# Side-chain replacements in a minibinder against an HNH domain-containing protein

The target was an HNH domain-containing protein, possibly a single domain of it.

Target sequence: MNEKECRERANEREAGYCALCGLYLPLTLHHRKKRSQGGKWDLTNCVMVCGHGTKGCHGWIENNPNAAEDKGFHVRPWQNPAETPLLYQGRQALLTEEGTVEHVS

Starting binder sequence: QRERRRARSREEREELQRRLQPNVNTFIRKLAEFLALAASSDGSDPSPEALRNIRFMIDVQLPNLINLMLELEELEEEQ

Structure prediction before any mutation:
Amino acid sequence: MNEKECRERANEREAGYCALCGLYLPLTLHHRKKRSQGGKWDLTNCVMVCGHGTKGCHGWIENNPNAAEDKGFHVRPWQNPAETPLLYQGRQALLTEEGTVEHVS
Amino acid sequence: QRERRRARSREEREELQRRLQPNVNTFIRKLAEFLALAASSDGSDPSPEALRNIRFMIDVQLPNLINLMLELEELEEEQ
């Protein structure tokens, strides 16, 4: 899928609630795996988080790379985002290519 | 460019302002519900899921709410 479709589908999945903190806030798209490292425009890699730049959860993710990786919001180049759990709104989950959230605990 | 940037920043501030109060109200309500449950329990403890949820609220949501309130206050002072 392209960037526009991915943004629309990710926004629909999160529905205004930040993927990390779960608060109902203005959201920004975040790639779990960087595009420069093979991260794709798909629903397993793209999540909507609150804030932008250095603010909100977006800023937290960028300023705390090791902690963000531990929570699944940074994915290494050799990892598959579809197989990498994240702390989705307080619960460990896997993101699906269909745009659902599968809780793993 | 500056005027467009200021207009976007003002729009973002207004959106944040609009959303912040409902988030705070919901957080306070959920916290009060948890505390009422914990206080009135007759030998029954909150479930492990309720405990995990309150921990998430305190460790993740509350700091973010506080930082957003401080950010909003800073933006208003720049007006």

All structures and outcomes described here were computed predictions, not measurements.

1. The first mutant combined F56->Y and N64->F in the binder's second helix. F56 had rested against target C21, Q89 and G90, and N64 against target L23. The modelled interaction got weaker, so the starting design remained the running best. The mutant could not be placed reliably on the target. Both replacements added bulk, so crowding was a possible cause, but their effects could not be separated.

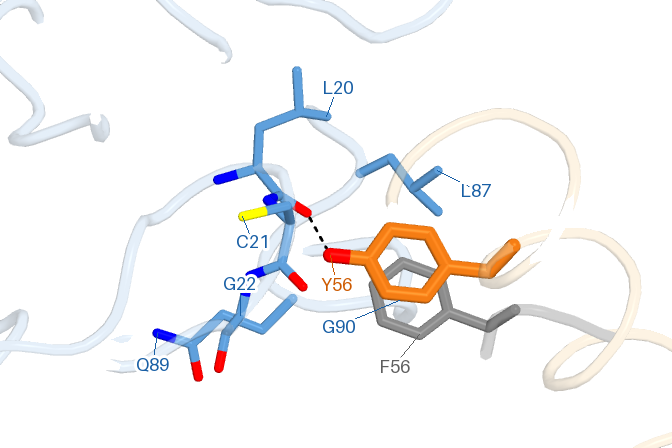
Binder F56->Y is shown near target C21, Q89 and G90, with the old side chain gray, the new one orange and target residues blue. Only one of the repeated predictions is pictured each time, with dashes for its possible hydrogen bonds; the text goes by what most predictions agree on, which may be fewer bonds.

2. Next came R19->M in the first helix and L65->N in the second. R19 had lain along target Y24, L25 and P26 and hydrogen-bonded to the L25 backbone, while L65 had touched target L23. This pair weakened the modelled interaction and left the binding position uncertain. A polar asparagine may have been a poor substitute in a contact between leucines.

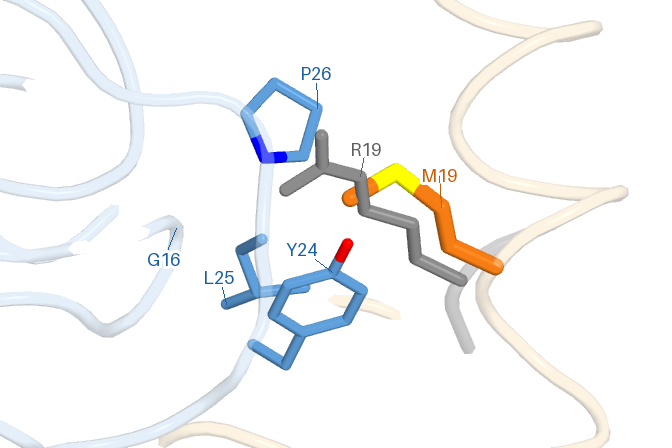
Binder R19->M is overlaid on the earlier design's pose beside target Y24, L25 and P26.

3. R19->E reversed the charge facing target Y24, L25 and P26, and N64->G removed the side chain that had met target L23. The modelled interaction became far weaker, with no dependable arrangement to inspect. Glutamate cannot donate arginine's hydrogen bond, while glycine offers little packing surface and tends to loosen helices, so either could have contributed.

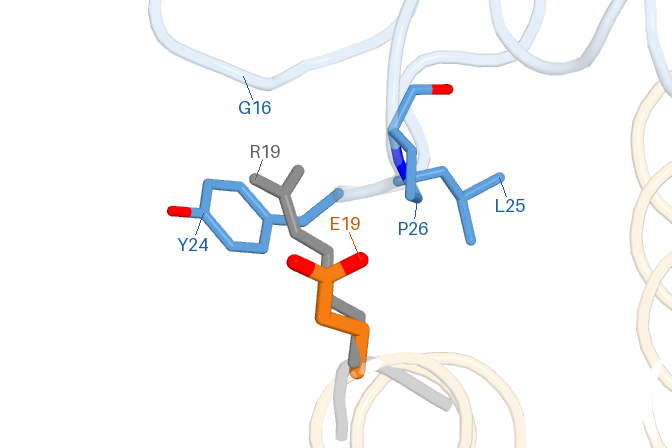
Binder R19->E appears with target G16, Y24, L25 and P26.

4. This mutant paired F56->V, at the contact with target C21, Q89 and G90, with N64->S, at the contact with target L23. A much weaker modelled interaction resulted, and the new contacts could not be trusted. Both side chains had become smaller, which may have left these target loops poorly covered.

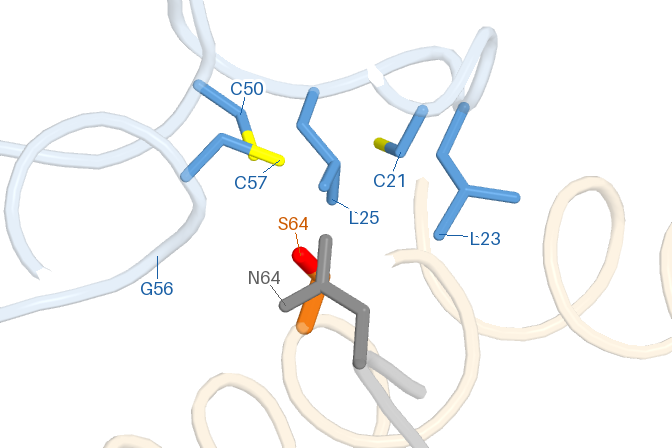
Binder N64->S is drawn among target C21, L23, G56 and C57.

5. E15->P and R19->M altered the first helix, where E15 had touched target P26 and R19 had spanned target Y24 to P26. The modelled interaction was about unchanged, and neither replacement was kept. P15 only grazed target P26, and binder E12 lost its hydrogen bond to target H52. M19 preserved arginine's packing without its backbone hydrogen bond, suggesting that a long side chain mattered more than that bond. This also made L65->N the likelier cause of the loss in mutant 2.

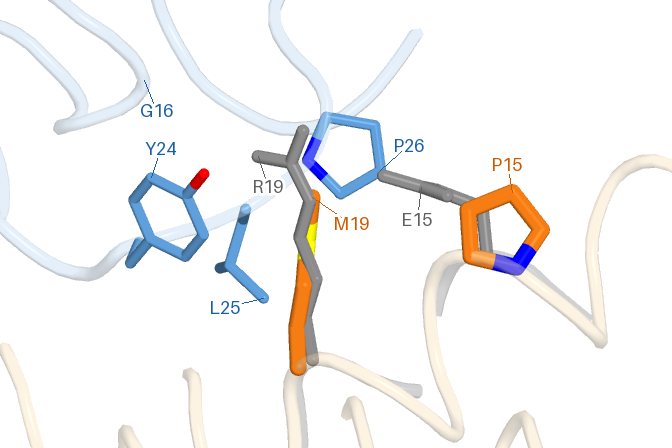
Binder R19->M and E15->P are shown with target Y24, L25 and P26.

6. E12->H was tried with N23->M. E12 had hydrogen-bonded to target H52, while N23 had contacted target L23 and Y24 and hydrogen-bonded to the Y24 backbone. The interaction weakened in the model, which gave no reliable placement. A methionine side chain cannot reproduce asparagine's hydrogen bond, offering one plausible explanation.

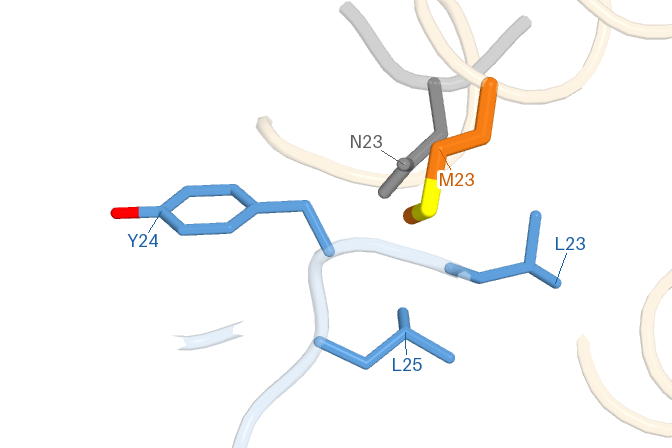
Binder N23->M appears beside target L23, Y24 and L25.

7. E12->Q changed the hydrogen-bond partner of target H52, and L68->S changed a leucine lying against target L25. The strength of the modelled interaction stayed much the same, and the starting design was retained. Q12 had no persistent target contact, and S68 merely brushed L25. Both original contacts therefore seemed dispensable in this setting.

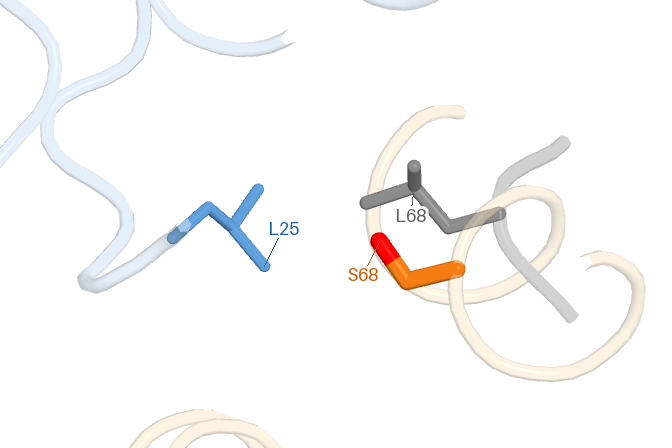
Binder L68->S is drawn next to target L25.

8. N23->Y replaced the asparagine bonded to the backbone of target Y24, while E71->D shortened the side chain that had formed a salt bridge with target K55. The modelled interaction got weaker, and the geometry of the complex was doubtful. Tyrosine may have been too large for the asparagine's place, or aspartate too short to reach the lysine.

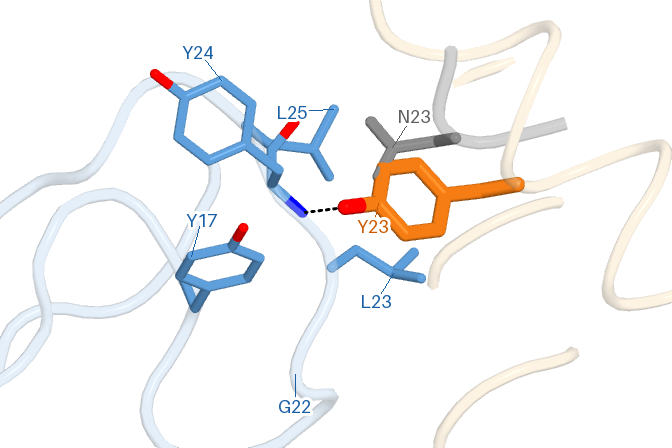
Binder N23->Y is shown with target Y17, L23, Y24 and L25.

9. E12->H, at the hydrogen bond to target H52, was now combined with L65->F, at the contact with target L23. Together they gave a weaker modelled interaction with no trustworthy contacts to read. Because the H52 bond had been lost harmlessly in mutants 5 and 7, a poorly fitting ring at binder position 65 was a reasonable suspect, although the histidine could not be cleared.

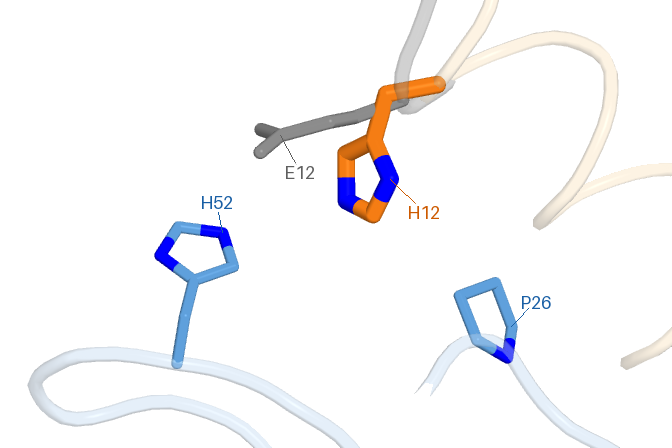
Binder E12->H appears near target P26 and H52.

10. Q61->L and N64->F made two neighbours of target L23 hydrophobic. Q61 had also hydrogen-bonded to the backbone of target C21. The modelled interaction came out weaker, and the binder's position was unresolved. Leucine could not supply that bond, and phenylalanine at binder position 64 may have been too bulky, as suspected in mutant 1.

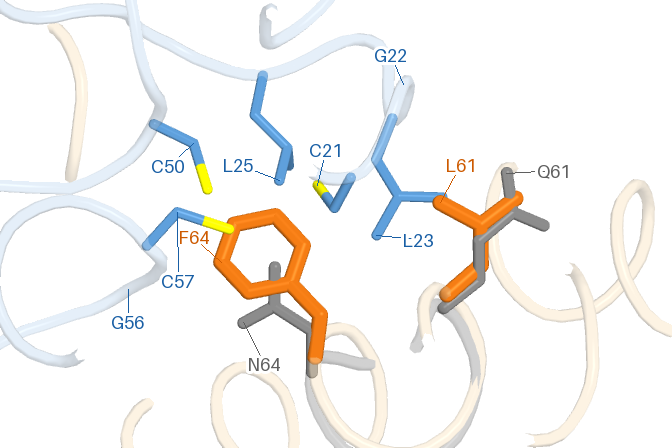
Binder N64->F and Q61->L are superimposed on the earlier design's pose near target C21, G22 and L23.

11. R13->I changed a first-helix residue with no lasting target contact, and N64->I changed the asparagine beside target L23. The modelled interaction got far stronger, and this mutant became the running best, with both replacements carried forward. I13 still made no lasting contact, whereas I64 nestled against target C21, G56 and C57. Binder V60 reached target L20, binder N67 hydrogen-bonded to the backbone of target G56, and binder L68 touched that same glycine. The bond from binder E12 to target H52 disappeared. A compact, branched hydrophobic side chain probably suited this cysteine-lined patch, though no mutant isolated N64->I.

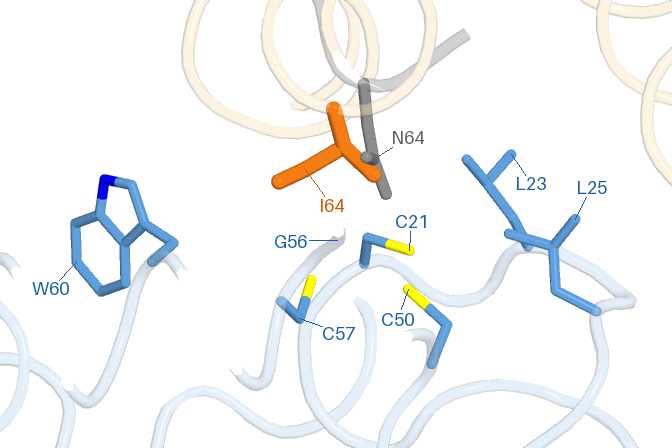
Binder N64->I is shown among target C21, L23, G56 and C57.

12. P22->I in the first helix and A50->R in the second replaced residues that had not consistently touched the target. The modelled interaction strengthened, and both were kept in the new running best. I22 lay against target Y24, while R50 found no regular partner. Packing was also gained between binder L16 and target P26, binder N23 and target Y24, and binder I64 and target L23. Binder F56, V60 and I64 lost contact with target L87, L20 and G56, respectively. Covering the tyrosine and relieving the helix of a proline could both have helped, but a contribution from R50 remained possible.

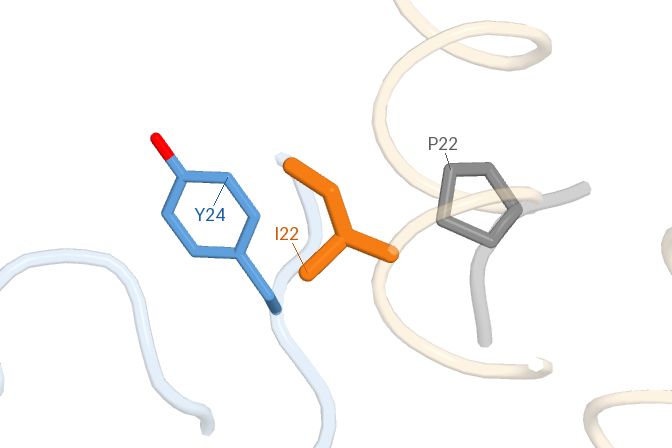
Binder P22->I is drawn beside target Y24.

13. I22->V trimmed the side chain touching target Y24, and N23->R replaced the asparagine that had contacted target L23 and Y24 and bonded to the Y24 backbone. The modelled interaction weakened sharply, and no credible placement emerged. Like methionine and tyrosine, arginine may have been too large for a close approach to the backbone, although each had been tried alongside another replacement.

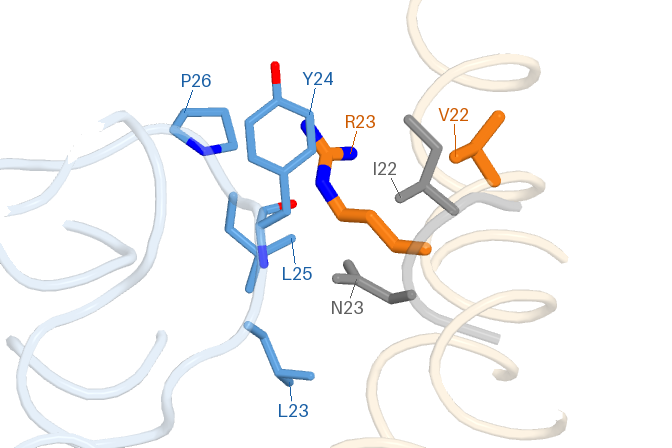
Binder N23->R and I22->V are overlaid on the earlier design's pose with target L23, Y24, L25 and P26.

14. R19->Q shortened the residue that had covered target Y24 to P26 and bonded to the L25 backbone. Its companion, N53->D, changed a second-helix residue without a stable target contact. The modelled interaction was weaker than that of the running best. Q19 still met target Y24 and P26 but lost L25 entirely, binder L16 left target P26, and D53 remained unengaged. Since methionine had kept the L25 packing, glutamine may have offered too little nonpolar surface, though the added charge of D53 could also have mattered.

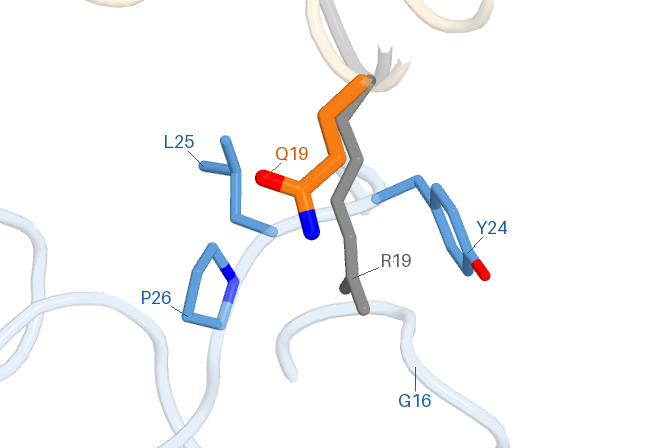
Binder R19->Q appears alongside target Y24, L25 and P26.

15. P46->H altered a binder loop residue with no regular target partner, and Q61->A cut back the glutamine that had touched target L23 and bonded to the target C21 backbone. The modelled interaction weakened. A61 kept the L23 contact without the hydrogen bond, and the binder shifted. Its F56 left target C21 and met target W60 and K71, and its N53 reached target L87. Binder R19 lost its backbone bond, and binder L16 lost target P26. Together with mutant 10, this suggested that Q61 helped hold the binder in register, although the loop replacement might also have moved it.

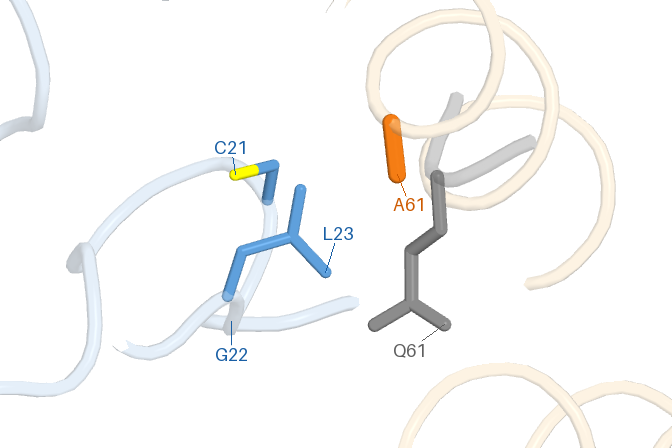
Binder Q61->A is shown with target C21, G22 and L23.

16. M57->I and L68->Q both lay in the second helix, where M57 had made no sustained target contact and L68 had only skimmed target L25. The modelled interaction became far weaker, so neither was kept. Q68 pressed against target L25, I57 stayed unengaged, and the binder moved, with its F56 gaining target L20 and its L16 losing target P26. These contacts did not explain so large a loss.

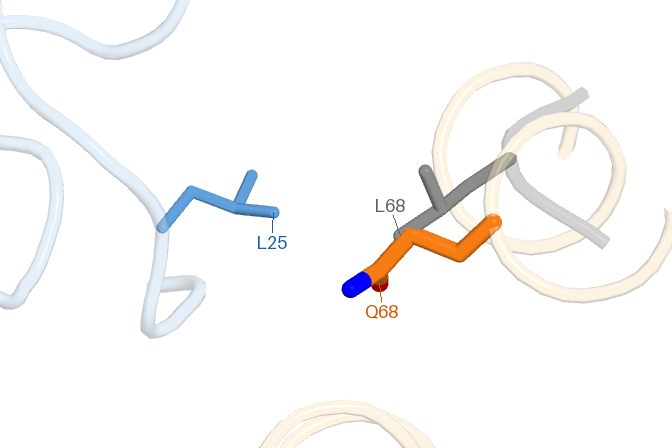
Binder L68->Q is drawn near target L25.

The overall best was mutant 12, which carried R13->I, P22->I, A50->R and N64->I. Its modelled interaction was far stronger than that of the starting design, and its interface was predicted with confidence.

Final binder sequence: QRERRRARSREEIEELQRRLQINVNTFIRKLAEFLALAASSDGSDPSPERLRNIRFMIDVQLPILINLMLELEELEEEQ

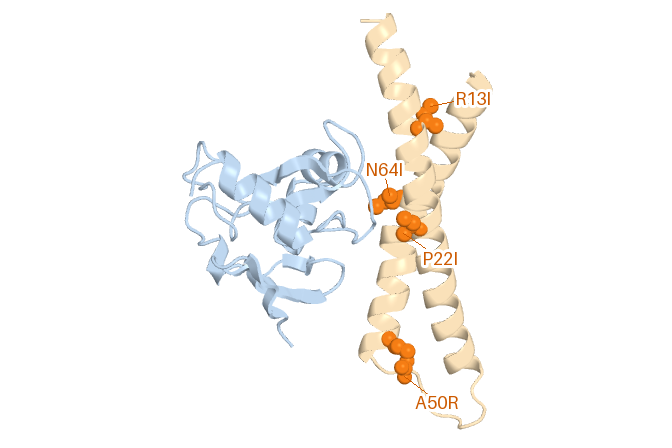
The whole final complex is shown with the target pale blue, the binder pale orange and the side chains that differ from the start as orange spheres.

The predictions favored a binder that covered the target loop from C21 to P26 with nonpolar surface and hydrogen-bonded to its backbone. On the binder's first helix, that meant L16 against target P26, I22 against target Y24, and a long side chain at position 19, with arginine retained and methionine tolerated in one pairing. On the second helix, it meant an aromatic F56 against target C21, Q89 and G90, and aliphatic V60, I64 and L65 over target C21 and L23. The amides of binder N23 and Q61 were the preferred partners for the backbone of target Y24 and C21, whereas the bond to target H52 appeared unnecessary.

Because replacements came in pairs, the choices to avoid were inferences. The predictions disfavored binders with large residues at position 23, leucine or alanine at 61, glycine, serine or phenylalanine at 64, and asparagine or phenylalanine at 65. The same held for glutamate or glutamine at 19, tyrosine or valine at 56, and the combination of M57->I with L68->Q.